Engineer: The target is a PilZ domain-containing protein from Bacillaceae, possibly one domain of it: MGDRRYKRNEAFRYDFGKPLNCEYRQIKVVHDNIEIKSAPNAGEILNISPNGLQLSSEKGNRNLKNGEKVEFTFTLATEPFVMIGEVVWEKNEFHSTLYGVKFLTLGMEKAIVDDLKKFAKNQLKK

The starting binder is a nanobody, numbered sequentially along its chain: EVQLVESGGGLVQAGGSLRLSCVASGIIIEDLSLAWYRQPPGNERDWVATINEGRNLYADSVKGRFTVSRDNAKNTLYLQMNSLEPEDTATYYCWDRQNGIWGQGTLVTVSS

This is the structural model for those sequences.
């Protein structure tokens, strides 16, 4: 086991009680530096911060690799986020593979925090 | 100073079409995640559509009727609205989530 850590926001990381559904797509560089995206895969986000997330993906999905770029689509409170991230660690489990992801998309930190605050308030109303 | 200015709103009959524009200044929109929202009379703002790096997302209520696009040379975001319905009546806003900037809005009224 390597000493692998995902990047953390100094102030904030939100742990979902019920994992948050997402779509993710592998991004590959092909001939002439053209990027292509895979078909969407269903995944679950276990926790999130302004700087990254932890993904759970069922066995049977194509495995991601350390250093791989991945596009994530998920909704917290209102409009969907589309975030590019890089896989920084993986851990195999019985029914799933867990991935630590750092975000490469810049400038979305405040938007994520604001939507997480709305999400959390909505959970308390239930 | 970053500004977003919407235009193209007006009165249109049901079944008609309208194209909204959102011209940005003080920022280059090419790689930004930009969105359209709308606020029906007496209601909260609702998400309509989002464009980022070539990926377009739509609210279920507008899928197949509305198309978001951008013209990087004009630094302008568009919303093409077809098959308009009275329920589409609202003030339409463009939104730059990354910089926290709303436009001032443009009113669309769809008559029966």

Where does it sit?

Analyst: On a site formed by the target's strand residues Lys37, Glu71, Thr73, Phe81, Val82 and Ile84, loop residues Thr78 to Pro80 and Thr105 to Met108, and helix residues Ala111 and Asp115. The nanobody meets it with CDR2, CDR3 and its framework Tyr37 and Trp47. All structures and outcomes here are computed, not measured, with each replacement judged by how a structure prediction rates the interface.

Engineer: The first round is Arg55Thr, in the nanobody's CDR2. What happens?

Analyst: Predicted affinity is lower. Arg55 forms salt bridges with the target's Glu23 and Glu71, hydrogen-bonds to Thr73 and rests against Val82, though it lies near the like-charged Arg25. With the short, neutral threonine there is no reliable placement on the target, so this design may depend on those salt bridges.

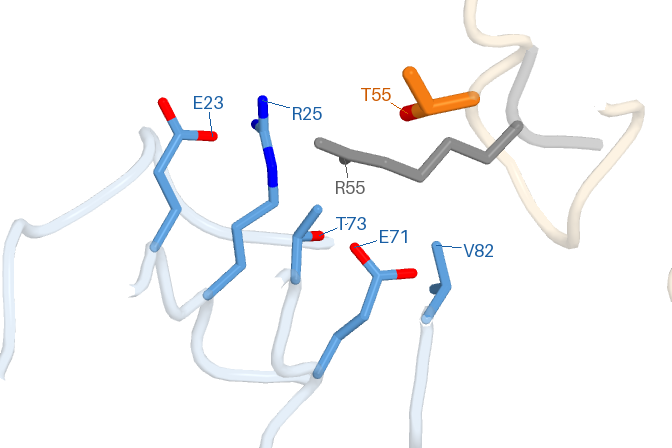
Arg55Thr overlaid on the earlier pose near Glu23, Arg25 and Glu71, with the old side chain gray, the new one orange and target residues blue. Only one of the repeated predictions is pictured each time, with dashes for its possible hydrogen bonds; the description keeps to bonds found in a majority of the models.

Engineer: What about Gln98Asn, in CDR3?

Analyst: It underperforms the starting design in silico. Gln98 hydrogen-bonds to the backbone of the target's Leu106 and lies against Gly107 and Met108. Asparagine keeps the amide but is one carbon shorter, which may not suit the loop as it sits here. The complex becomes uncertain.

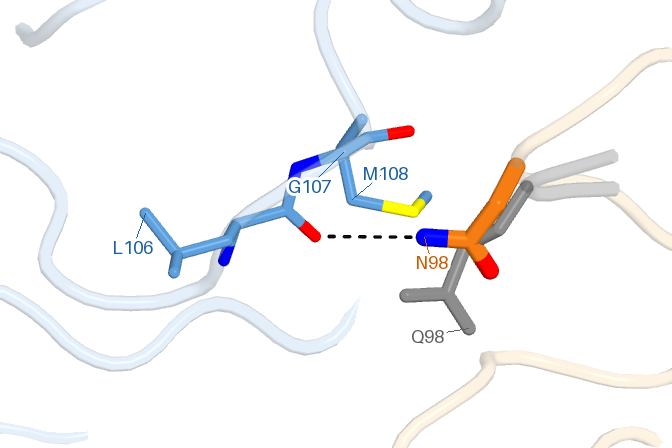
Gln98Asn beside the target's Leu106, Gly107 and Met108.

Engineer: And Arg55Thr together with Arg97Gln, in CDR3?

Analyst: Predicted binding is reduced. Arg97 pairs with the target's Glu79 and Asp115, hydrogen-bonds to the Glu79 backbone and contacts Phe81 and Ala111. Glutamine cannot form salt bridges, and no dependable pose emerges. But Arg55Thr already does that alone, so the glutamine's share is unknown.

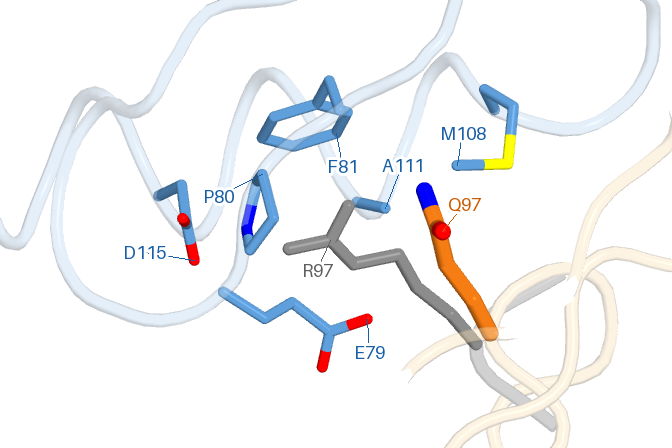
Arg97Gln overlaid on the earlier pose near the target's Glu79, Phe81 and Asp115.

Engineer: How does Asn56Glu fare, in CDR2?

Analyst: Predicted affinity is much higher, and this becomes the best design so far. Neither residue makes steady contact with the target, so the cause is unclear. The neighbours do change: the nanobody's Thr50 gains a hydrogen bond to Glu79, Asn52 gains one to the Val82 backbone, and Arg55 settles against Glu71. Glutamate may help indirectly by adjusting how CDR2 sits.

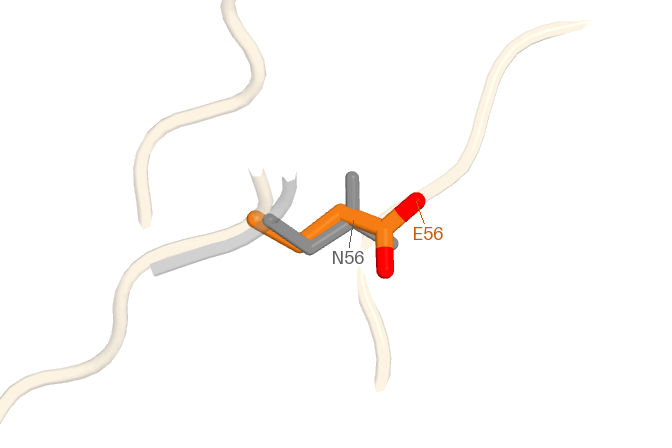
Asn56Glu, with no target residue close enough to be drawn.

Engineer: With Glu56 carried forward, what do Thr50Ile and Leu57Lys do in CDR2?

Analyst: The pair is expected to make a far weaker binder. Isoleucine lacks the hydroxyl that Thr50 offers the target's Glu79, and lysine puts a charge where Leu57 lies against the nonpolar Pro80. The nanobody no longer docks convincingly, and either replacement could be responsible.

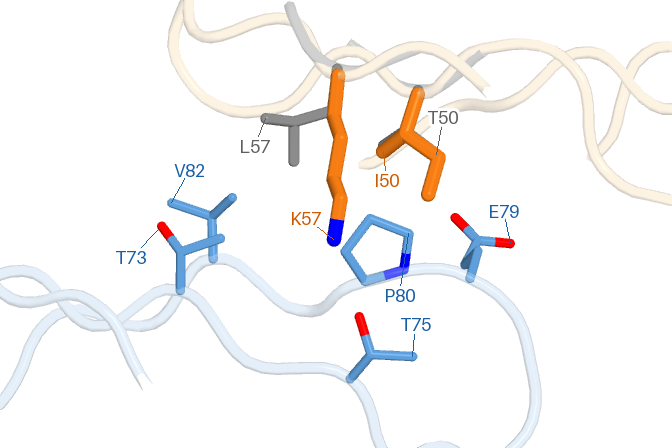
Thr50Ile and Leu57Lys overlaid on the earlier pose near the target's Glu79, Pro80 and Val82.

Engineer: What about Leu57Val alone?

Analyst: Predicted binding is greatly reduced. Valine is still hydrophobic, but it is shorter and branches next to the backbone. The pose becomes unreliable, which suggests that covering the target's Pro80 takes leucine's reach and shape as well as its nonpolar character.

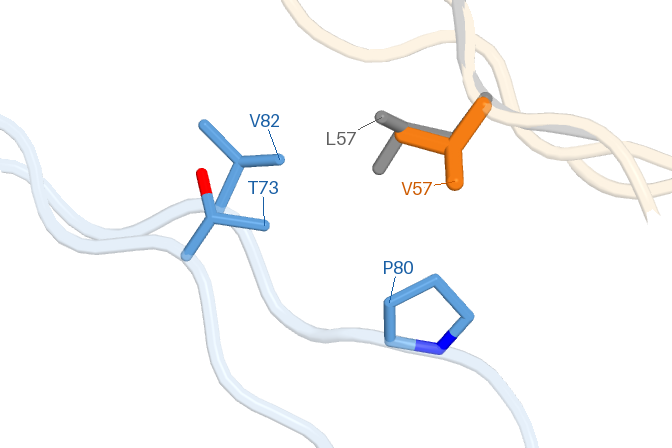
Leu57Val overlaid on the earlier pose near the target's Thr73, Pro80 and Val82.

Engineer: And Arg97Glu?

Analyst: It underperforms the best design so far by a wide margin in silico. Here Arg97 engages the target's Glu79 through both a salt bridge and a backbone hydrogen bond, while lying along Phe81, Met108 and Ala111. Reversing the charge would set one acid against another, a likely reason that no clear pose remains.

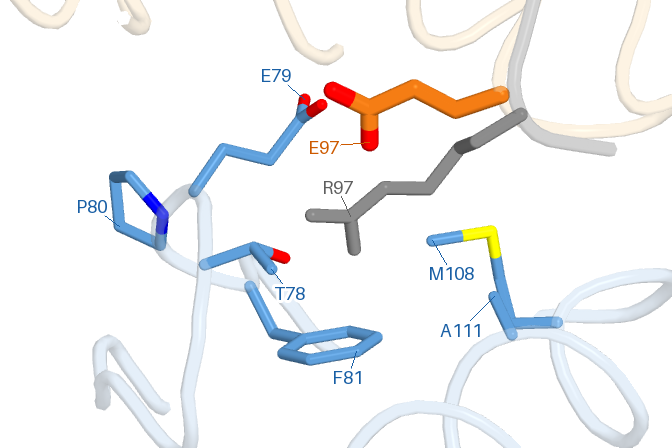
Arg97Glu overlaid on the earlier pose near the target's Glu79, Phe81 and Met108.

Engineer: What does Arg97Phe give?

Analyst: Much lower predicted affinity. An aromatic ring could in principle nestle against the target's Phe81 and Met108, but it is rigid and offers Glu79 neither a charge nor a side-chain hydrogen bond. The prediction cannot place this variant with confidence.

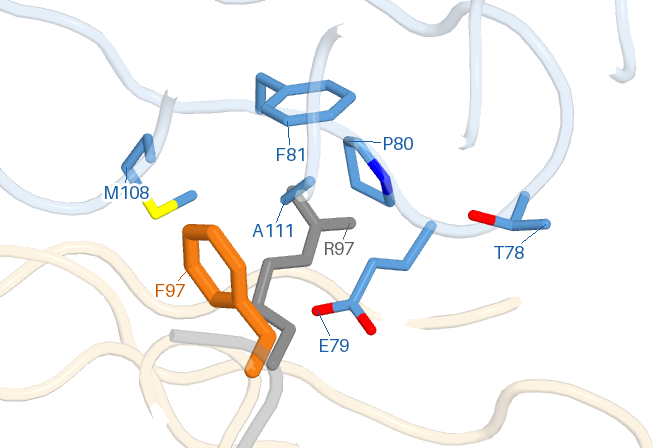
Arg97Phe overlaid on the earlier pose near the target's Glu79, Phe81 and Met108.

Engineer: Back in CDR2, how does Leu57Pro do?

Analyst: It is expected to be a much weaker binder. Proline's ring has little reach toward the target's Pro80, and it also constrains the backbone and removes an amide hydrogen. As with valine, the docking is uncertain, consistent with a need for leucine's shape.

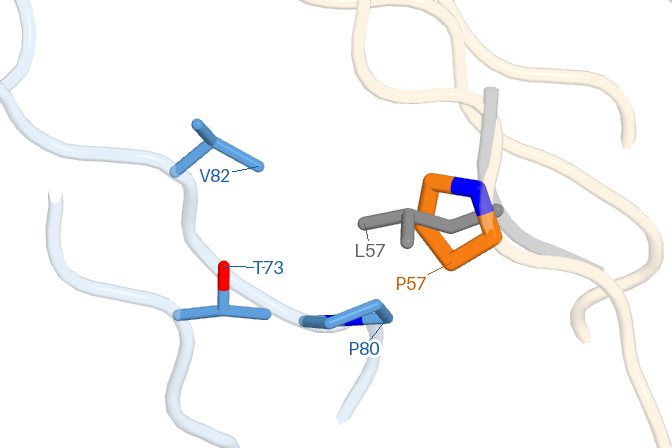
Leu57Pro overlaid on the earlier pose near the target's Thr73, Pro80 and Val82.

Engineer: And Arg97Leu, in CDR3?

Analyst: Predicted binding drops sharply. Leucine could mimic the nonpolar stem of arginine beside the target's Phe81 and Ala111, but not the charged tip that meets Glu79. No trustworthy pose results. Taken with phenylalanine, this suggests that hydrophobic contact alone is insufficient here.

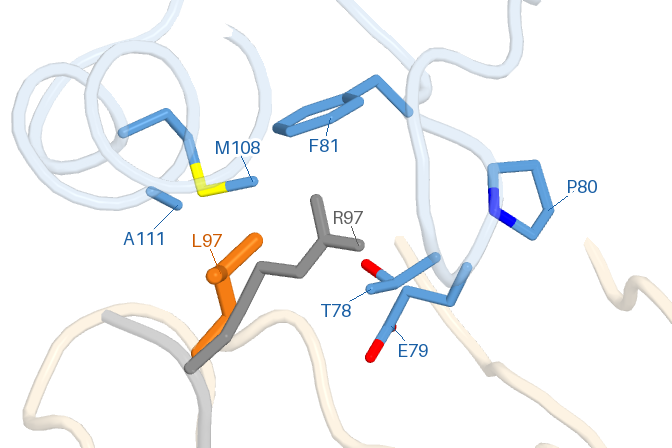
Arg97Leu overlaid on the earlier pose near the target's Glu79, Phe81 and Ala111.

Engineer: What about Asn52Arg in CDR2, combined with Arg97Gln?

Analyst: Predicted affinity is far lower, and the arrangement of the complex is unresolved. Asn52 touches the target's Val82 and hydrogen-bonds to its backbone, a snug role that arginine may be too long for. Glutamine at 97 gives up the salt bridge to Glu79. That loss fits the other results at 97, but this round cannot separate the two replacements.

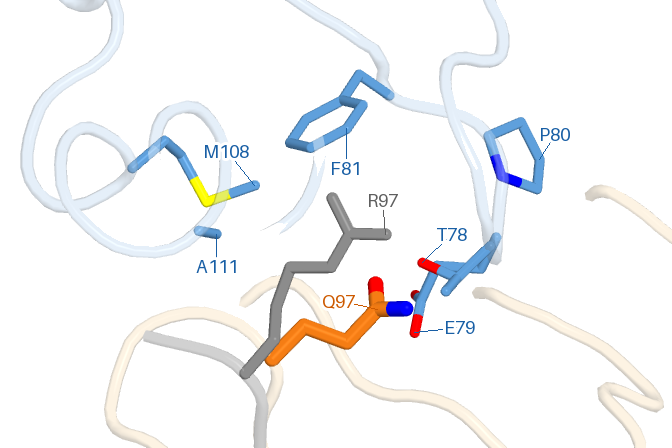
Arg97Gln overlaid on the earlier pose near the target's Glu79, Pro80 and Phe81.

Engineer: How does Arg55Thr behave now that Glu56 is beside it?

Analyst: It heavily underperforms the best design so far in silico. The arginine's salt bridges to the target's Glu23 and Glu71 go, along with its hydrogen bond to Thr73, and again no firm pose takes their place. Glu56 does not make this replacement tolerable.

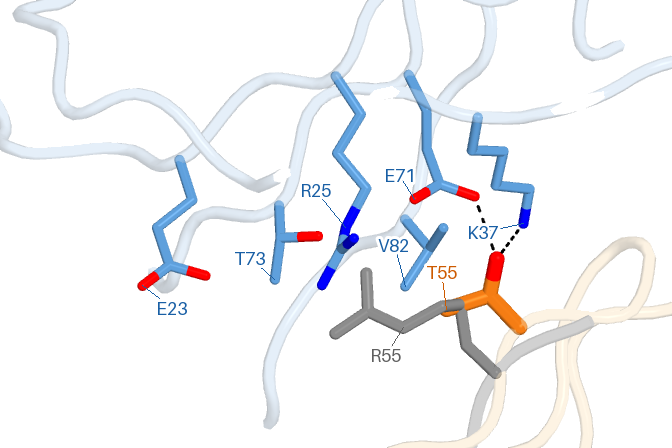
Arg55Thr among the target's Glu23, Arg25, Lys37, Glu71, Thr73 and Val82.

Engineer: And Arg55Thr together with Trp95His, in CDR3?

Analyst: Predicted binding is improved, and both join Glu56 in the best design so far. Thr55 hydrogen-bonds to the target's Lys37 and Glu71 and keeps the Val82 contact, with no positive charge facing Arg25. Elsewhere, the nanobody's Tyr37 closes against Glu79, Leu57 against Val82 and Gln98 against Gly107.

His95 is the only difference from the previous round, yet like the tryptophan it only grazes Glu79, so its own contacts do not explain the reversal. The smaller ring may let the nanobody sit in a way that suits threonine. Its effect without Thr55 is unknown.

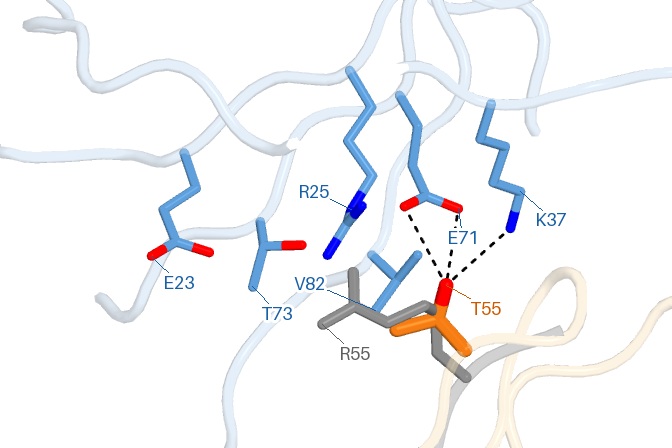
Arg55Thr with the target's Glu23, Arg25, Lys37, Glu71, Thr73 and Val82 around it.

Engineer: From there, what does Gly100Lys do in CDR3?

Analyst: It makes for a much weaker expected binder. Gly100 has no lasting target contact. Lysine gains a salt bridge to the target's Asp114, but also presses against the like-charged Lys110. Meanwhile the nanobody's Arg97 loses a hydrogen bond to the Pro80 backbone, and Gln98 loses touch with Gly107. Repulsion and a disturbed CDR3 probably outweigh the new ion pair.

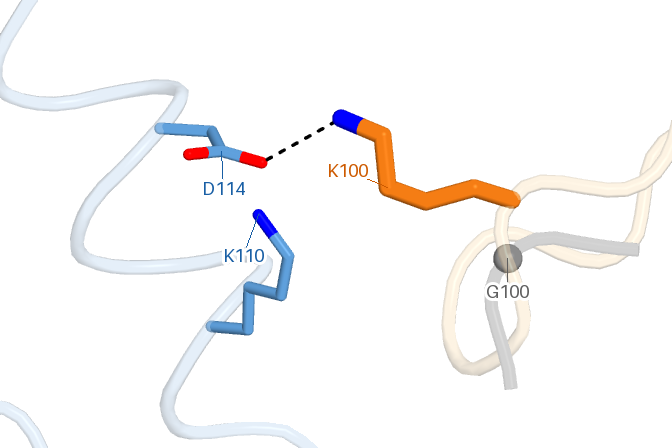
Gly100Lys beside the target's Lys110 and Asp114.

Engineer: What about Gln98Pro?

Analyst: Predicted affinity is lower. In the best design so far, Gln98 lies against the target's Gly107 and Met108, and proline keeps only the Met108 contact. It has no hydrogen-bond donor to offer that loop's backbone either, so it seems a poorer match.

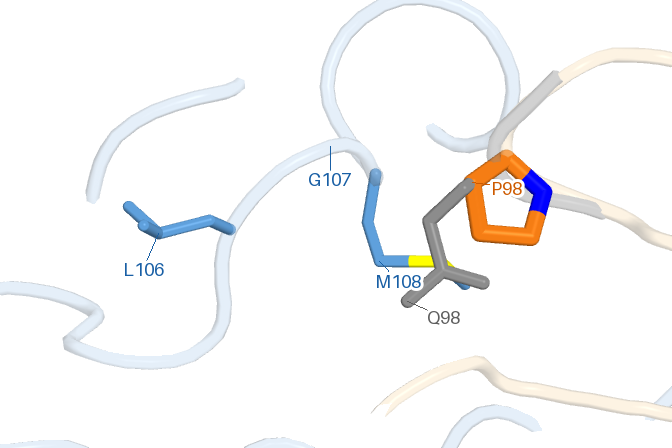
Gln98Pro beside the target's Leu106, Gly107 and Met108.

Engineer: And Ser33Leu in CDR1, with Arg97Asp?

Analyst: Predicted binding is severely reduced, with no credible docking. Ser33 touches the target's Met108, where leucine might add contact or cause crowding. Arg97 now bonds to the backbones of Glu79 and Pro80 and pairs with both Glu79 and Asp115, acids that aspartate would repel. Given Arg97Glu, that could be enough to explain the result, but neither replacement is isolated.

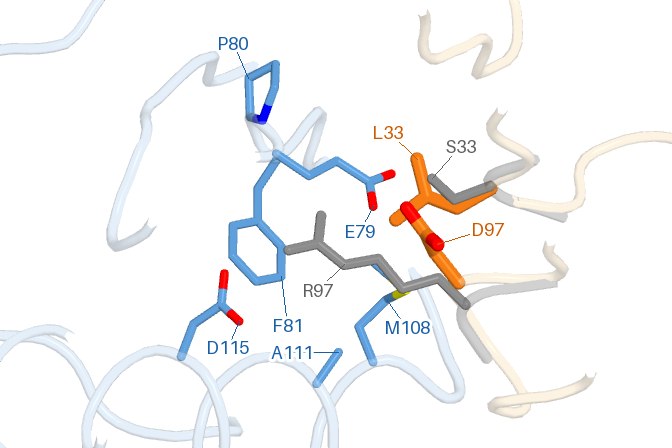
Ser33Leu and Arg97Asp overlaid on the earlier pose near the target's Glu79, Met108 and Asp115.

Engineer: How does Gln98Phe fare?

Analyst: Far below the best design so far in predicted affinity. A bulky ring replaces the flexible amide beside the target's Gly107 and Met108, and the pose becomes doubtful. This loop exposes backbone groups, which probably suit a compact polar partner better.

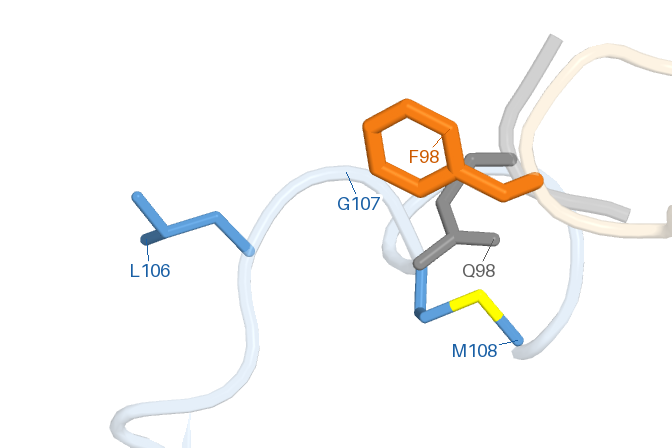
Gln98Phe beside the target's Leu106, Gly107 and Met108.

Engineer: And Gln98Asn in the current design?

Analyst: It outperforms the best design so far in silico and is carried forward. Where glutamine only leans on the target's Gly107 and Met108, asparagine hydrogen-bonds to the backbones of Leu106 and Gly107. The same replacement lowers predicted affinity in the starting design, so the changes at 55, 56 and 95 may, between them, position the shorter amide to reach.

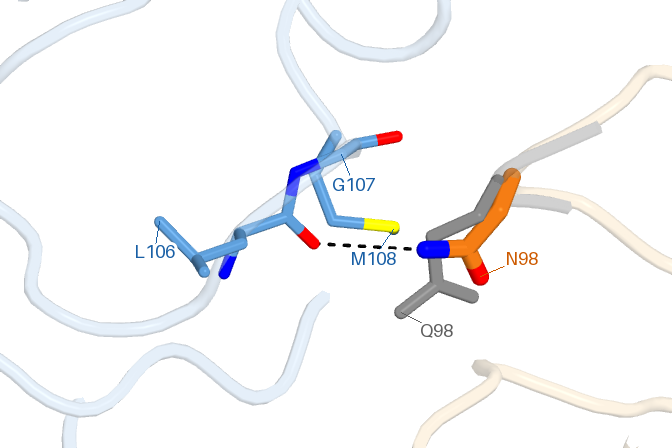
Gln98Asn next to the target's Leu106, Gly107 and Met108.

Engineer: What about Asn52Tyr with Gly54Thr, both in CDR2?

Analyst: Predicted binding is essentially unchanged, so neither is kept. Tyr52 gives up the hydrogen bond to the target's Val82 backbone, but spreads over Val82, Ile84 and Thr105 and hydrogen-bonds to Thr105. Thr54 hydrogen-bonds to Lys37, which glycine scarcely reaches, and the nanobody's Thr55 and Asn98 gain contact with Glu71 and Met108 respectively.

However, the nanobody's Glu53 loses its hydrogen bonds to Lys37 and Thr105 and its Ile84 contact, and ends up near the target's like-charged Glu35. The gains and losses appear to cancel.

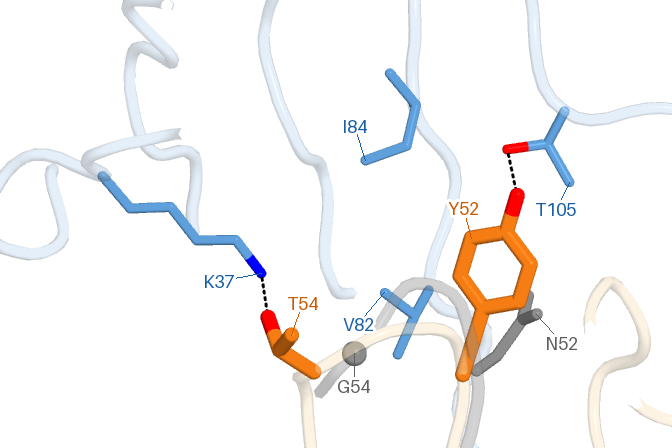
Asn52Tyr and Gly54Thr near the target's Lys37, Val82, Ile84 and Thr105.

Engineer: Which design comes out best overall?

Analyst: The one carrying Arg55Thr, Asn56Glu, Trp95His and Gln98Asn. Its interface is predicted with confidence, and it is expected to be a much stronger binder than the start. Its sequence is: EVQLVESGGGLVQAGGSLRLSCVASGIIIEDLSLAWYRQPPGNERDWVATINEGTELYADSVKGRFTVSRDNAKNTLYLQMNSLEPEDTATYYCHDRNNGIWGQGTLVTVSS

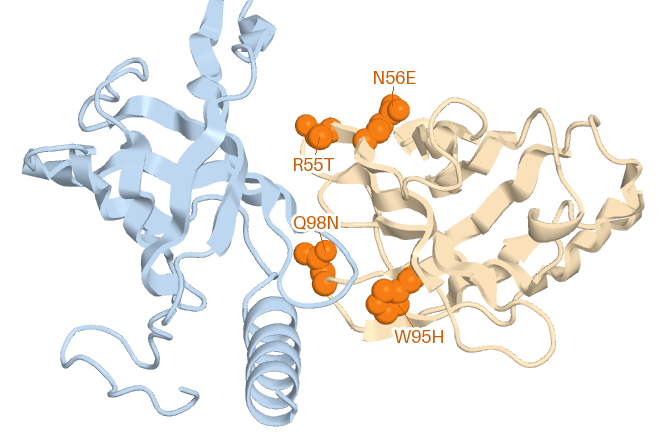
The whole final complex, with the target pale blue, the binder pale orange and side chains that differ from the start as orange spheres.

Engineer: So what does this target want from a binder?

Analyst: The predictions favor an interface centred on the target's Glu79 to Val82. They favor arginine at binder position 97, pairing with Glu79 and Asp115 while its stem lies along Phe81, Met108 and Ala111. Tyr37 and Thr50 add hydrogen bonds to Glu79, while Trp47 and Leu57 cover Pro80.

Around that core, they favor compact polar side chains: Asn52 for the Val82 backbone, Thr55 for Lys37 and Glu71, and Asn98 for the Leu106 and Gly107 backbone. The binder's Glu53 also reaches Lys37, Ile84 and Thr105. Context matters, since Thr55 is favored only alongside His95, Asn98 only after the other retained replacements, and Glu56 without any steady target contact.

They disfavor acidic or purely hydrophobic residues at 97, valine or proline at 57, proline or phenylalanine at 98, and lysine at 100, where it meets the target's Lys110.